# Mutating an antibody against a bacterial carrier domain

A leucine on one of the target's helices lies beneath a cluster of aromatic and aliphatic side chains from the starting antibody. The target is a bacterial carrier domain-containing protein, and the binder is an antibody Fv. All structures and binding changes here are computed by a model, not measured.

Target: MLEKVRGIAADVLQVGTGEITPQSSTETIEGWDSLRHLSLILAFEQEFGVQFEPEDIDSMNSVERIVGVLEAKLDHRA

Starting binder: VH: QVQLVESGGNVVQPGRSLRLSCTASGFTFSKYYMHWVRQAPDKGLEWVAIIDYGSDGQFYADSVKGRFTISRDNSKDTLYLQMNSLRAEDTAVYYCAKFILSFYQEDGKDVWGQGTTVTVSS VL: DIQMTQSPSTLSASVGDRVTITCRASQSVLSLLAWYQQKPGKAPKLLIYKASTLASGVPSRFSGSGSGTEFTLTISGLQPDDFATYYCQQLIGGFTFGQGTKVEIK

Structure prediction before any mutation:
């Protein structure tokens, strides 16, 4: 899961995959603005087949938090 | 049932301001990102702005940044576009829209209003 | 901003024809691409989302394909109701539309 998230994030944020770590966040990646954030949300919903609630979206401000929300959504669906 | 209705389009001189409104019905307005899209006469579609469901995030096309402000009032199910320093190139039909490209969209349908016309001329 | 380029700008076709419209993005948009149909004086109508998923109520003669930077809308067996202008839209950054393709009767 982490590797998929890193790949998608690198594509949407237009950075190298090696620049994406679990600690990468809206505060550490300069190009991670609100528009790119929406694009990330849409890409993750498509890739993982999940639907995020507004509360989830607000908490998904770092790679590790995104992975945590995705894992919770997939476990609930399973 | 599901409906978006724009209003507030008018004929104004360059440099003036207008405020557009879009009233939503038939869906839970507060759960969706909302957009403004415009179309100049005999031209294609141009995306203008987005606002998140909590009004914390707004983003604009470069052509309107600094002049236009998108906002919403979830208690009234209403979307707004404040247009300042209007120019001739802002002349267009303005649509409000709920896009469908999130899985959060329950039935695979977008929603567009009928449009409201803004004309900026001397 | 991600630039979306449609081709052709205009095409002439007859009822029953297979029509193909292409959309090219200046960078990868994954599969976050939509196709719209618009008739004069009307708001756009969604045809395809996620590059290839048919929107509710859209006839099966419409299909979409592609990912990344190249996308195609195909109309198999063109009907009189299909003479309209078609737009692609990317939804990864800036929500930009292509310039449109007008499908006219031959």
């Amino acid at each position: 899961m982490l590797e998929k998230v890193r790949g998608i994030a690198a594509d949407v944020l237009q950075v190298g995959t090696g620049e994406i770590t679990p600690q990468s966040s809206t505060e550490t990646i300069e190009g991670w603005d609100s528009l790119r954030h929406l694009s990330l949300i849409l890409a993750f919903e498509q890739e993982f087949g999940v639907q995020f609630e507004p509360e989830d979206i607000d908490s998904m401000n770092s790679v590790e938090r995104i992975v945590g929300v995705l894992e919770a959504k997939l476990d609930h669906r399973a | 049932q599901v409906q978006l209705v724009e209003s507030g389009g008018n004929v104004v001189q360059p440099g003036r301001s207008l405020r557009l409104s879009c009233t939503a019905s038939g869906f839970t307005f507060s759960k969706y990102y909302m957009h403004w899209v415009r179309q100049a006469p005999d031209k294609g579609l141009e995306w203008v702005a987005i606002i998140d469901y909590g009004s914390d995030g707004q983003f604009y096309a470069d052509s309107v940044k600094g002049r236009f402000t998108i906002s919403r009032d979830n208690s009234k199910d209403t979307l707004y576009l404040q247009m300042n320093s209007l120019r001739a190139e802002d002349t267009a039909v303005y649509y409000c829209a709920k896009f469908i490209l999130s899985f959060y969209q329950e039935d695979g349908k977008d929603v567009w209003g009928q449009g409201t016309t803004v004309t900026v001329s001397s | 901003d991600i630039q979306m380029t449609q081709s052709p700008s205009t095409l002439s076709a007859s009822v029953g024809d297979r029509v193909t419209i292409t959309c090219r993005a200046s960078q990868s948009v994954l599969s976050l691409l939509a196709w719209y149909q618009q008739k004069p004086g009307k708001a756009p109508k969604l045809l395809i989302y996620k590059a290839s998923t048919l929107a509710s109520g859209v006839p099966s003669r419409f299909s979409g394909s592609g990912s990344g930077t190249e996308f195609t809308l195909t109309i198999s067996g063109l009907q009189p109701d299909d003479f309209a202008t078609y737009y692609c839209q990317q939804l990864i950054g800036g929500f930009t539309f292509g310039q449109g393709t007008k499908v006219e009767i031959k």

Numbering runs sequentially along each chain. That leucine, target L38, meets heavy-chain Y33 and I50 and light-chain F95. Each round mutates the best design so far and is compared with it.

## Round 1: heavy-chain F103G and Y104G

F103 rests against target E45 and Q46, while Y104 grazes E45 and Q51. Does removing both rings hurt or help binding?

Prediction: Neither, and the starting design stays. The glycines only skim the region around target E45, so these rings seem to contribute little.

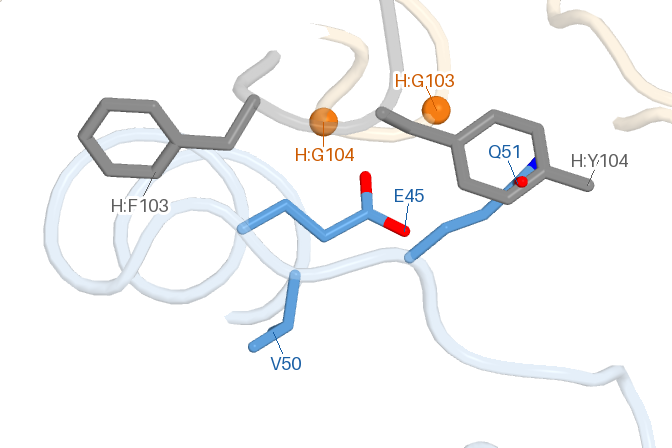
Heavy-chain F103G and Y104G near target E45, V50 and Q51, with old side chains gray, new ones orange and target residues blue. The close-ups each come from a single predicted structure, whose polar contacts are dashed; only those that persist from model to model count as bonds in the text.

## Round 2: heavy-chain Y33L, I50Y and Y104F

Y33 and I50 both lean on target L38, and Y104 lightly touches E45 and Q51. Are these mutations expected to increase affinity?

Prediction: No, a large decrease is expected. The model cannot place the variant reliably. Since position 104 tolerates glycine, the mutations beside L38 are the likelier cause.

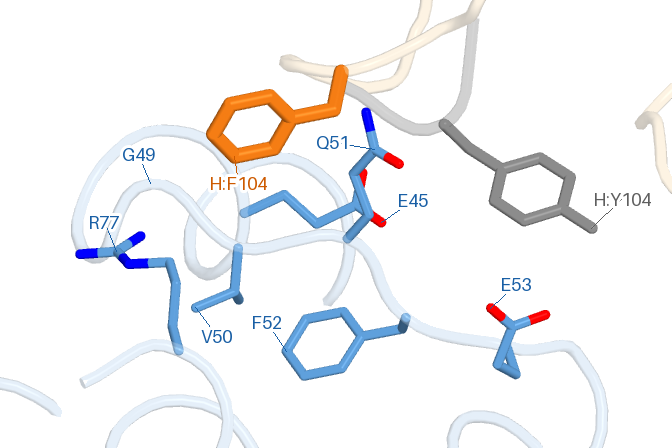
Heavy-chain Y104F, overlaid on the earlier pose near target E45 and Q51.

## Round 3: heavy-chain I50R and F103Y

I50 contacts target L38, and F103 contacts E45 and Q46. Is binding better after these mutations, or not?

Prediction: Not better; it is far worse, with no dependable pose. Arginine may fit poorly against a hydrophobic leucine, though its effect is not separated from F103Y.

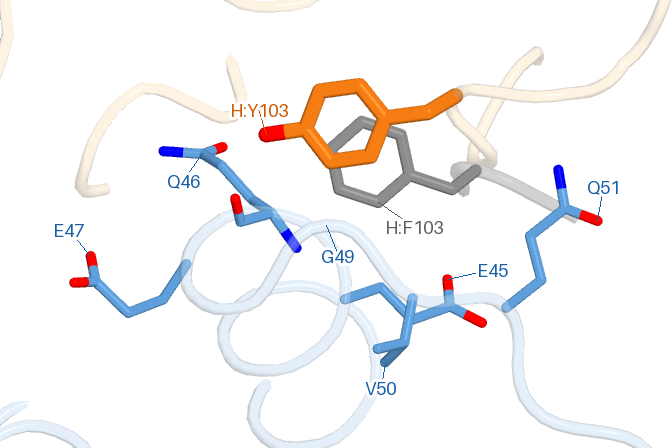
Heavy-chain F103Y, overlaid on the earlier pose near target E45 and Q46.

## Round 4: heavy-chain Y33K and L101F, light-chain L32I

Y33 sits on target L38, L101 brushes L42, and L32 covers L42, A43 and Q46. What's the verdict?

Prediction: Unfavorable, with much weaker binding. The pose becomes uncertain. All these positions face the same target helix, where an added charge or altered shape could spoil the fit.

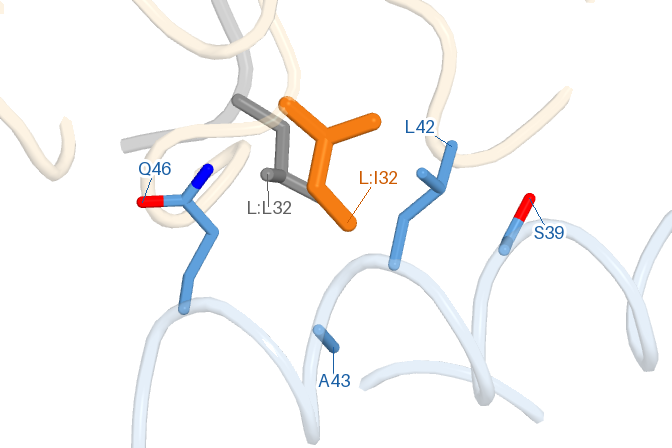
Light-chain L32I beside target L42, A43 and Q46.

## Round 5: heavy-chain F103L and Y104L

F103 lies against target E45 and Q46, with Y104 just reaching E45 and Q51. How do leucines here alter the interaction?

Prediction: They leave it essentially unaltered, and are not kept. L103 makes no lasting contact, while L104 settles on target G49. Again, both rings look dispensable.

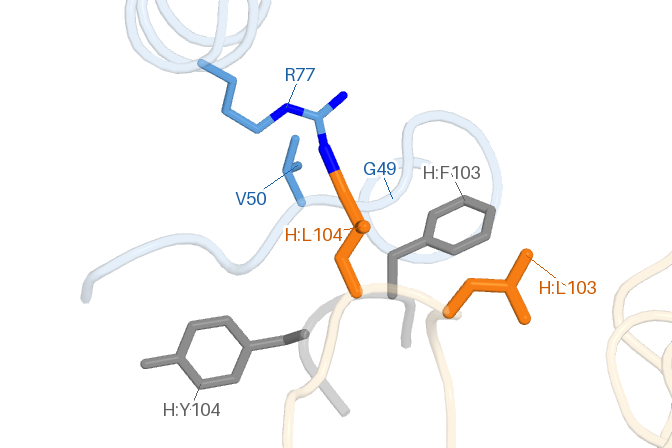
Heavy-chain F103L and Y104L near target G49, V50 and R77, with the old binder overlaid on the new pose.

## Round 6: heavy-chain Y53P and light-chain L32G

Y53 stacks on target P54 and hydrogen-bonds to its backbone. L32 covers target L42, A43 and Q46. Do these mutations hurt or help?

Prediction: They hurt, leaving no reliable pose. Glycine gives up the leucine's packing, and proline both loses the hydroxyl and constrains the loop. Either could be responsible.

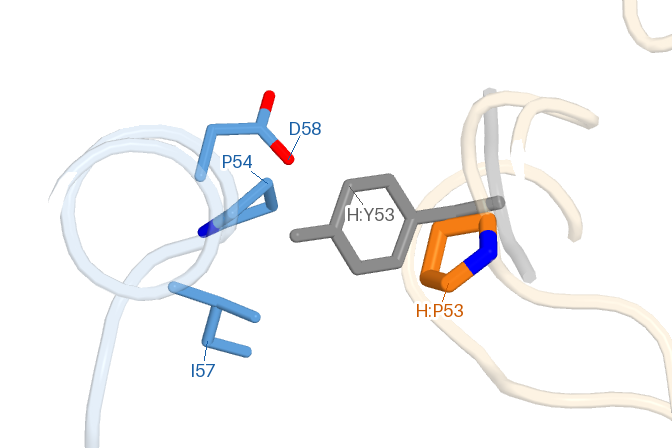
Heavy-chain Y53P, overlaid on the earlier pose near target P54 and I57.

## Round 7: heavy-chain F103G, light-chain I92L and G94R

F103 contacts target E45 and Q46. I92 touches V12 and makes a backbone hydrogen bond to S39, while G94 grazes L35. Is affinity expected to rise?

Prediction: Yes, an increase is expected, and all three mutations carry forward. G103 only skims target E45. L92 keeps the hydrogen bond and packs against S39 instead of V12, and R94 lies against L35. Arginine's long carbon stem can cover a leucine, which may help, but no mutation is tested alone.

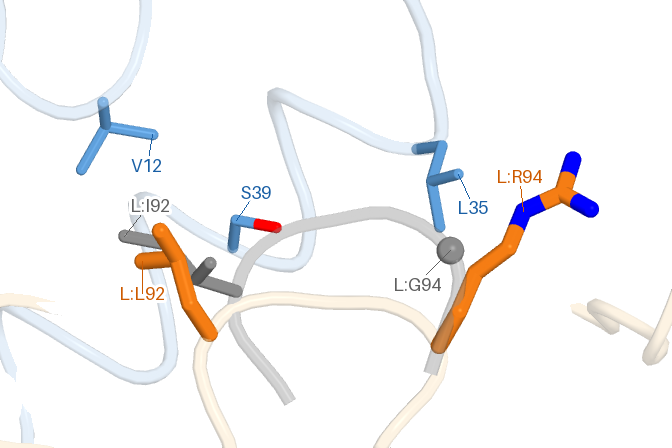
Light-chain I92L and G94R beside target V12, L35 and S39.

## Round 8: heavy-chain Y33E and F59L

Y33 now contacts target L38 and L42, and F59 spans S34, L35 and L38. Is binding better afterward, or not?

Prediction: Not better; it is much worse, and the model finds no convincing pose. Losing both rings and bringing a charge toward the leucines probably undermines this hydrophobic patch.

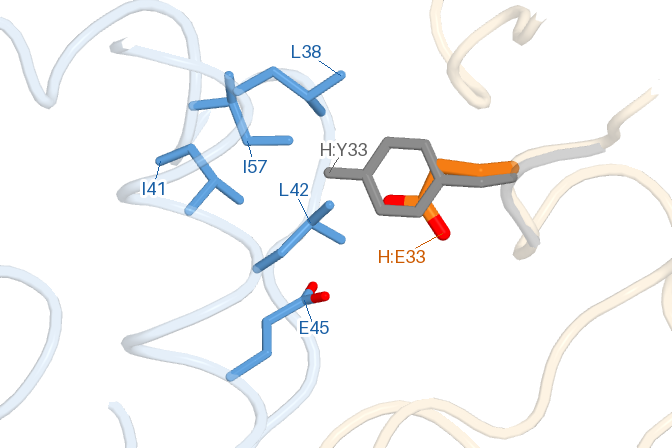
Heavy-chain Y33E, overlaid on the earlier pose near target L38, L42 and E45.

## Round 9: heavy-chain D52L and light-chain L33F

Neither old residue is in steady contact with the target. What's the verdict on this pair?

Prediction: Favorable: binding improves, and both mutations are kept. L52 reaches target L38, which heavy-chain Y33 and I50 leave. Y33 now packs against and hydrogen-bonds to target E45, and heavy-chain Y53 bonds to Q51. Replacing a charge with leucine beside L38 plausibly helps, although light-chain F33, still off the interface, could contribute indirectly.

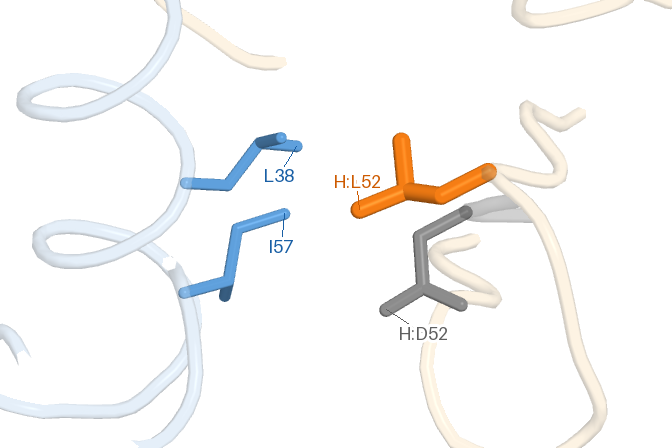
Heavy-chain D52L beside target L38 and I57.

## Round 10: heavy-chain Y33I and light-chain S31T

Y33 lies on target L42 and E45 and hydrogen-bonds to E45. The backbone of S31 bonds to target Q46. How do these mutations alter the interaction?

Prediction: It is greatly diminished. I33 hardly reaches L38 and L42, heavy-chain Y53 switches its bond from Q51 to E45, and light-chain L32 loses L42. T31 adds a bond to Q46, but the gains apparently cannot replace the tyrosine's reach and hydroxyl.

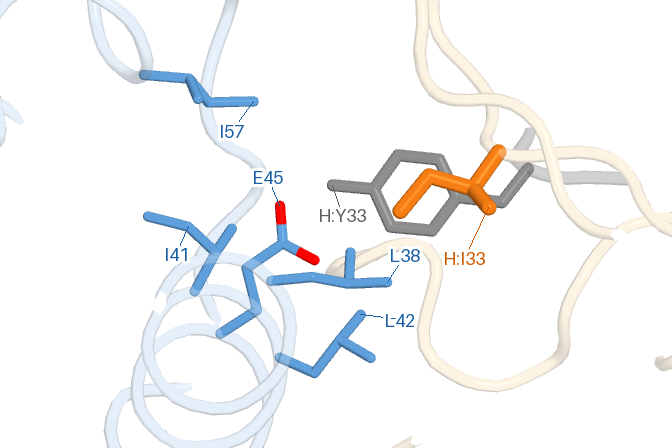
Heavy-chain Y33I beside target L38, L42 and E45.

## Round 11: heavy-chain G103E and light-chain L92D

G103 skims target E45. L92 packs against S39 and bonds to it through the backbone. Do the acidic replacements hurt or help?

Prediction: They hurt badly. E103 has no stable contact, and D92 keeps the bond but loses the packing. Light-chain S31 also loses target Q46, and L32 loses A43. Lost hydrophobic cover or repulsion from nearby target acids could explain it.

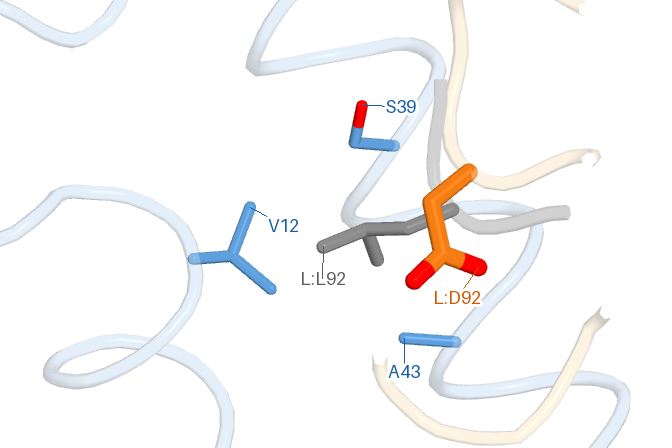
Light-chain L92D near target V12, S39 and A43.

## Round 12: heavy-chain Q58K and I100P

Neither Q58 nor I100 touches the target consistently. Are these mutations expected to increase affinity?

Prediction: Yes, an increase is expected, and both carry forward. The new residues also stay off the target, so contacts do not explain the gain. Proline might steady its loop, or lysine might complement the acidic target.

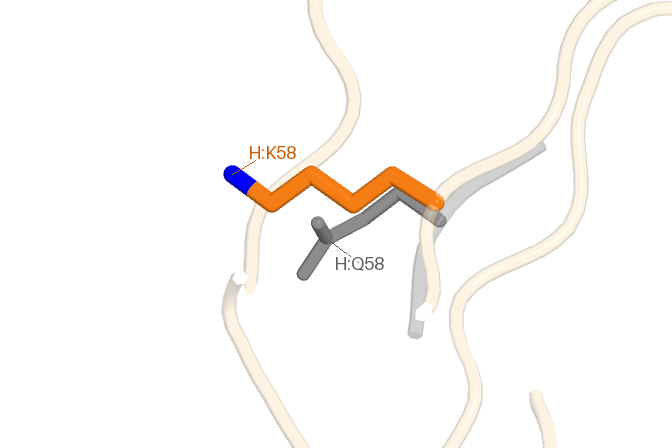
Heavy-chain Q58K, with no target residue close enough to draw.

## Round 13: heavy-chain Y33I and light-chain S31G

Y33 contacts target L42 and hydrogen-bonds to E45, while the S31 backbone bonds to Q46. Is binding better after this pair, or not?

Prediction: Not better; it is far worse. The pose shifts, with I33 on target L38 and G31 only grazing Q46. Heavy-chain Y53 loses Q51 and I57, and Y104 loses R77. Shared with round 10, Y33I is the leading suspect.

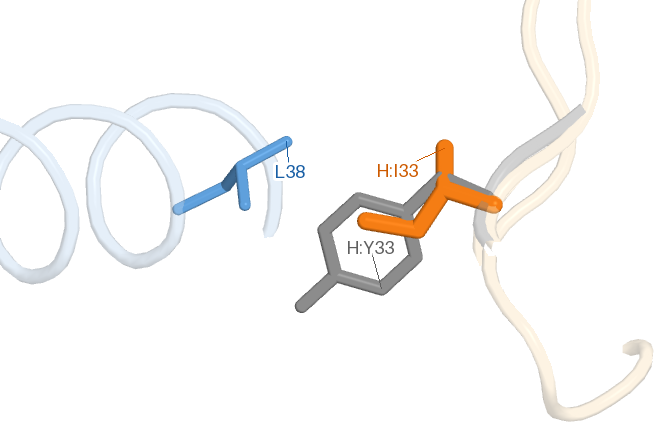
Heavy-chain Y33I beside target L38, with the old binder overlaid on the new pose.

## Round 14: heavy-chain G54D and light-chain G93D

G54 has no steady contact, and G93 brushes target S39. What's the verdict on two aspartates?

Prediction: Unfavorable, with much weaker binding. D54 grazes target P54 and D93 presses on L35, while heavy-chain Y53 loses I57 and light-chain S31 loses Q46. A carboxylate against a leucine is a plausible liability.

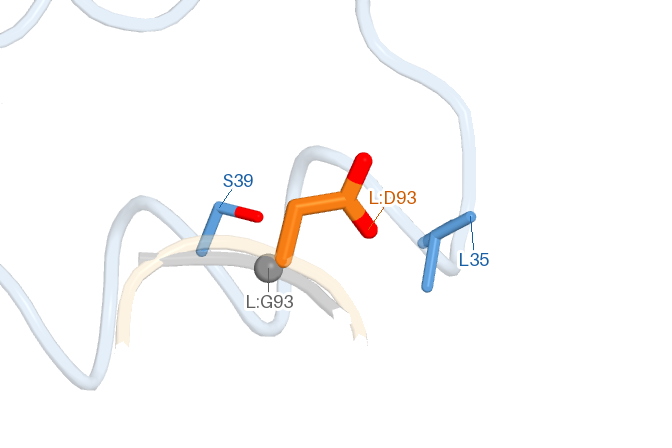
Light-chain G93D beside target L35 and S39.

## Round 15: light-chain S31E, L92F and F95M

S31 and L92 make backbone bonds to target Q46 and S39, respectively. L92 also packs against S39, and F95 against L42. How is the interaction altered?

Prediction: It is diminished. Both bonds survive and F92 reaches target V12, but M95 only skims L38 and L42. Heavy-chain Y104 trades R77 for Q51. Losing the ring on L42 may be the cost, though the other mutations could share the blame.

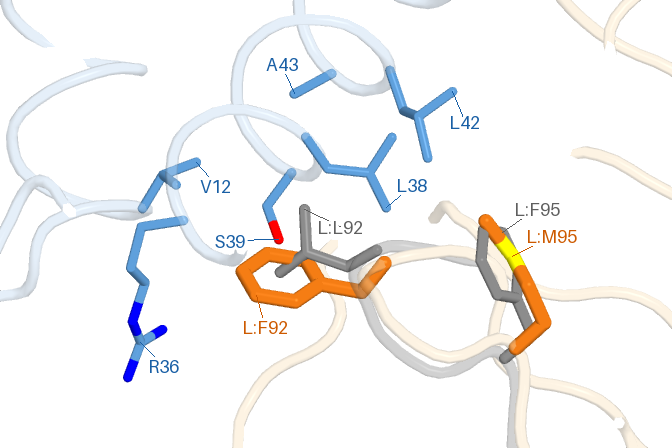
Light-chain L92F and F95M near target V12, L38, S39 and L42.

## Round 16: heavy-chain G54D and F99L

Neither G54 nor F99 holds a steady target contact. Do these mutations hurt or help?

Prediction: They hurt. Neither new residue engages the target, yet heavy-chain Y33 loses its packing and bond with E45, and Y104 loses R77. The effect seems indirect, perhaps because F99 helps position Y33.

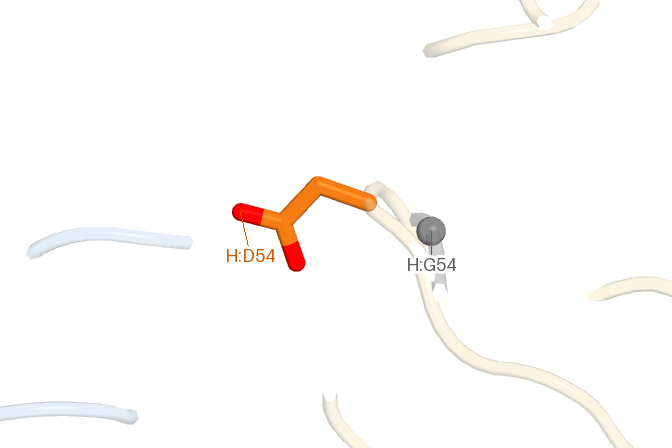
Heavy-chain G54D, with no target residue close enough to draw.

## Round 17: heavy-chain Y53L and G54D

Y53 hydrogen-bonds to target Q51 and the F52 backbone, and lies against E53, P54 and I57. G54 has no steady contact. Is affinity expected to increase?

Prediction: No; little change is expected, and the pair is not kept. L53 only brushes target Q51, F52 and P54, while D54 packs against P54. Either D54 compensates or the tyrosine matters less than its contacts suggest. G54D is evidently tolerable here, which casts suspicion on its partners in rounds 14 and 16.

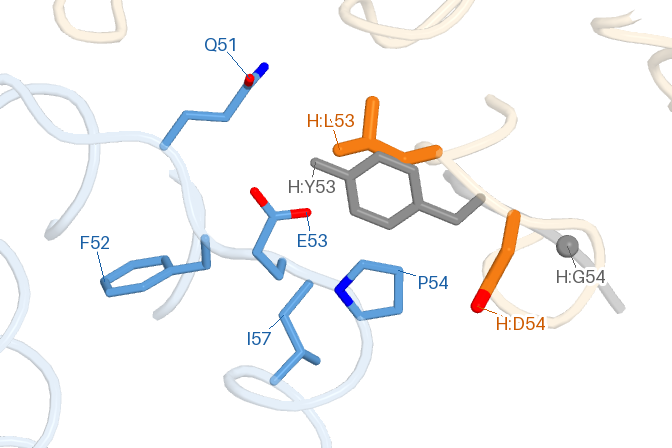
Heavy-chain Y53L and G54D beside target Q51, F52 and P54.

## The final design

The best design comes from round 12. It carries heavy-chain D52L, Q58K, I100P and F103G with light-chain L33F, I92L and G94R. It is predicted to bind far better than the start, with a confidently modelled interface.

Final binder: VH: QVQLVESGGNVVQPGRSLRLSCTASGFTFSKYYMHWVRQAPDKGLEWVAIILYGSDGKFYADSVKGRFTISRDNSKDTLYLQMNSLRAEDTAVYYCAKFPLSGYQEDGKDVWGQGTTVTVSS VL: DIQMTQSPSTLSASVGDRVTITCRASQSVLSLFAWYQQKPGKAPKLLIYKASTLASGVPSRFSGSGSGTEFTLTISGLQPDDFATYYCQQLLGRFTFGQGTKVEIK

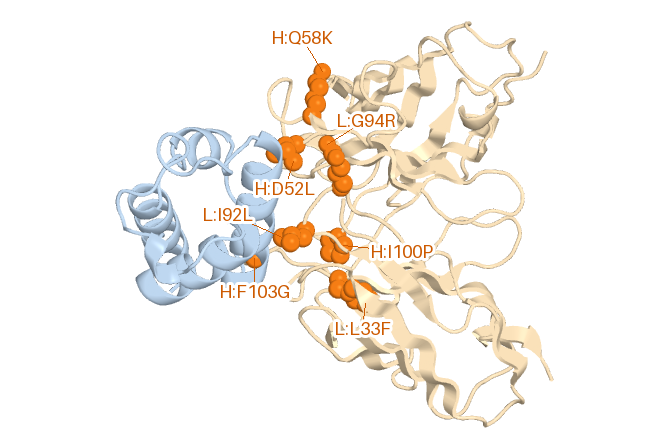
The final complex, with the target pale blue, the binder pale orange and side chains that differ from the start as orange spheres.

## What this target wants

The predictions favor hydrophobic cover along target L35, L38 and L42. Heavy-chain L52 and F59 and light-chain L32 and F95 supply it, joined by light-chain R94 on L35. Heavy-chain position 33 appears to need tyrosine, whose ring covers L42 and whose hydroxyl can reach E45. Every variant replacing it scores much worse, though always with other mutations.

Light-chain S31 and L92 secure target Q46 and S39 through backbone bonds, with leucine at 92 adding packing. At the edge, aromatic rings seem optional at heavy-chain 103 and 104, and even Y53 can give way to leucine alongside G54D.

The predictions argue against acidic residues at light-chain 92 and 93, tyrosine or arginine at heavy-chain 50, and smaller side chains over the target's leucines. Because the mutations come in groups, each of these preferences remains an inference.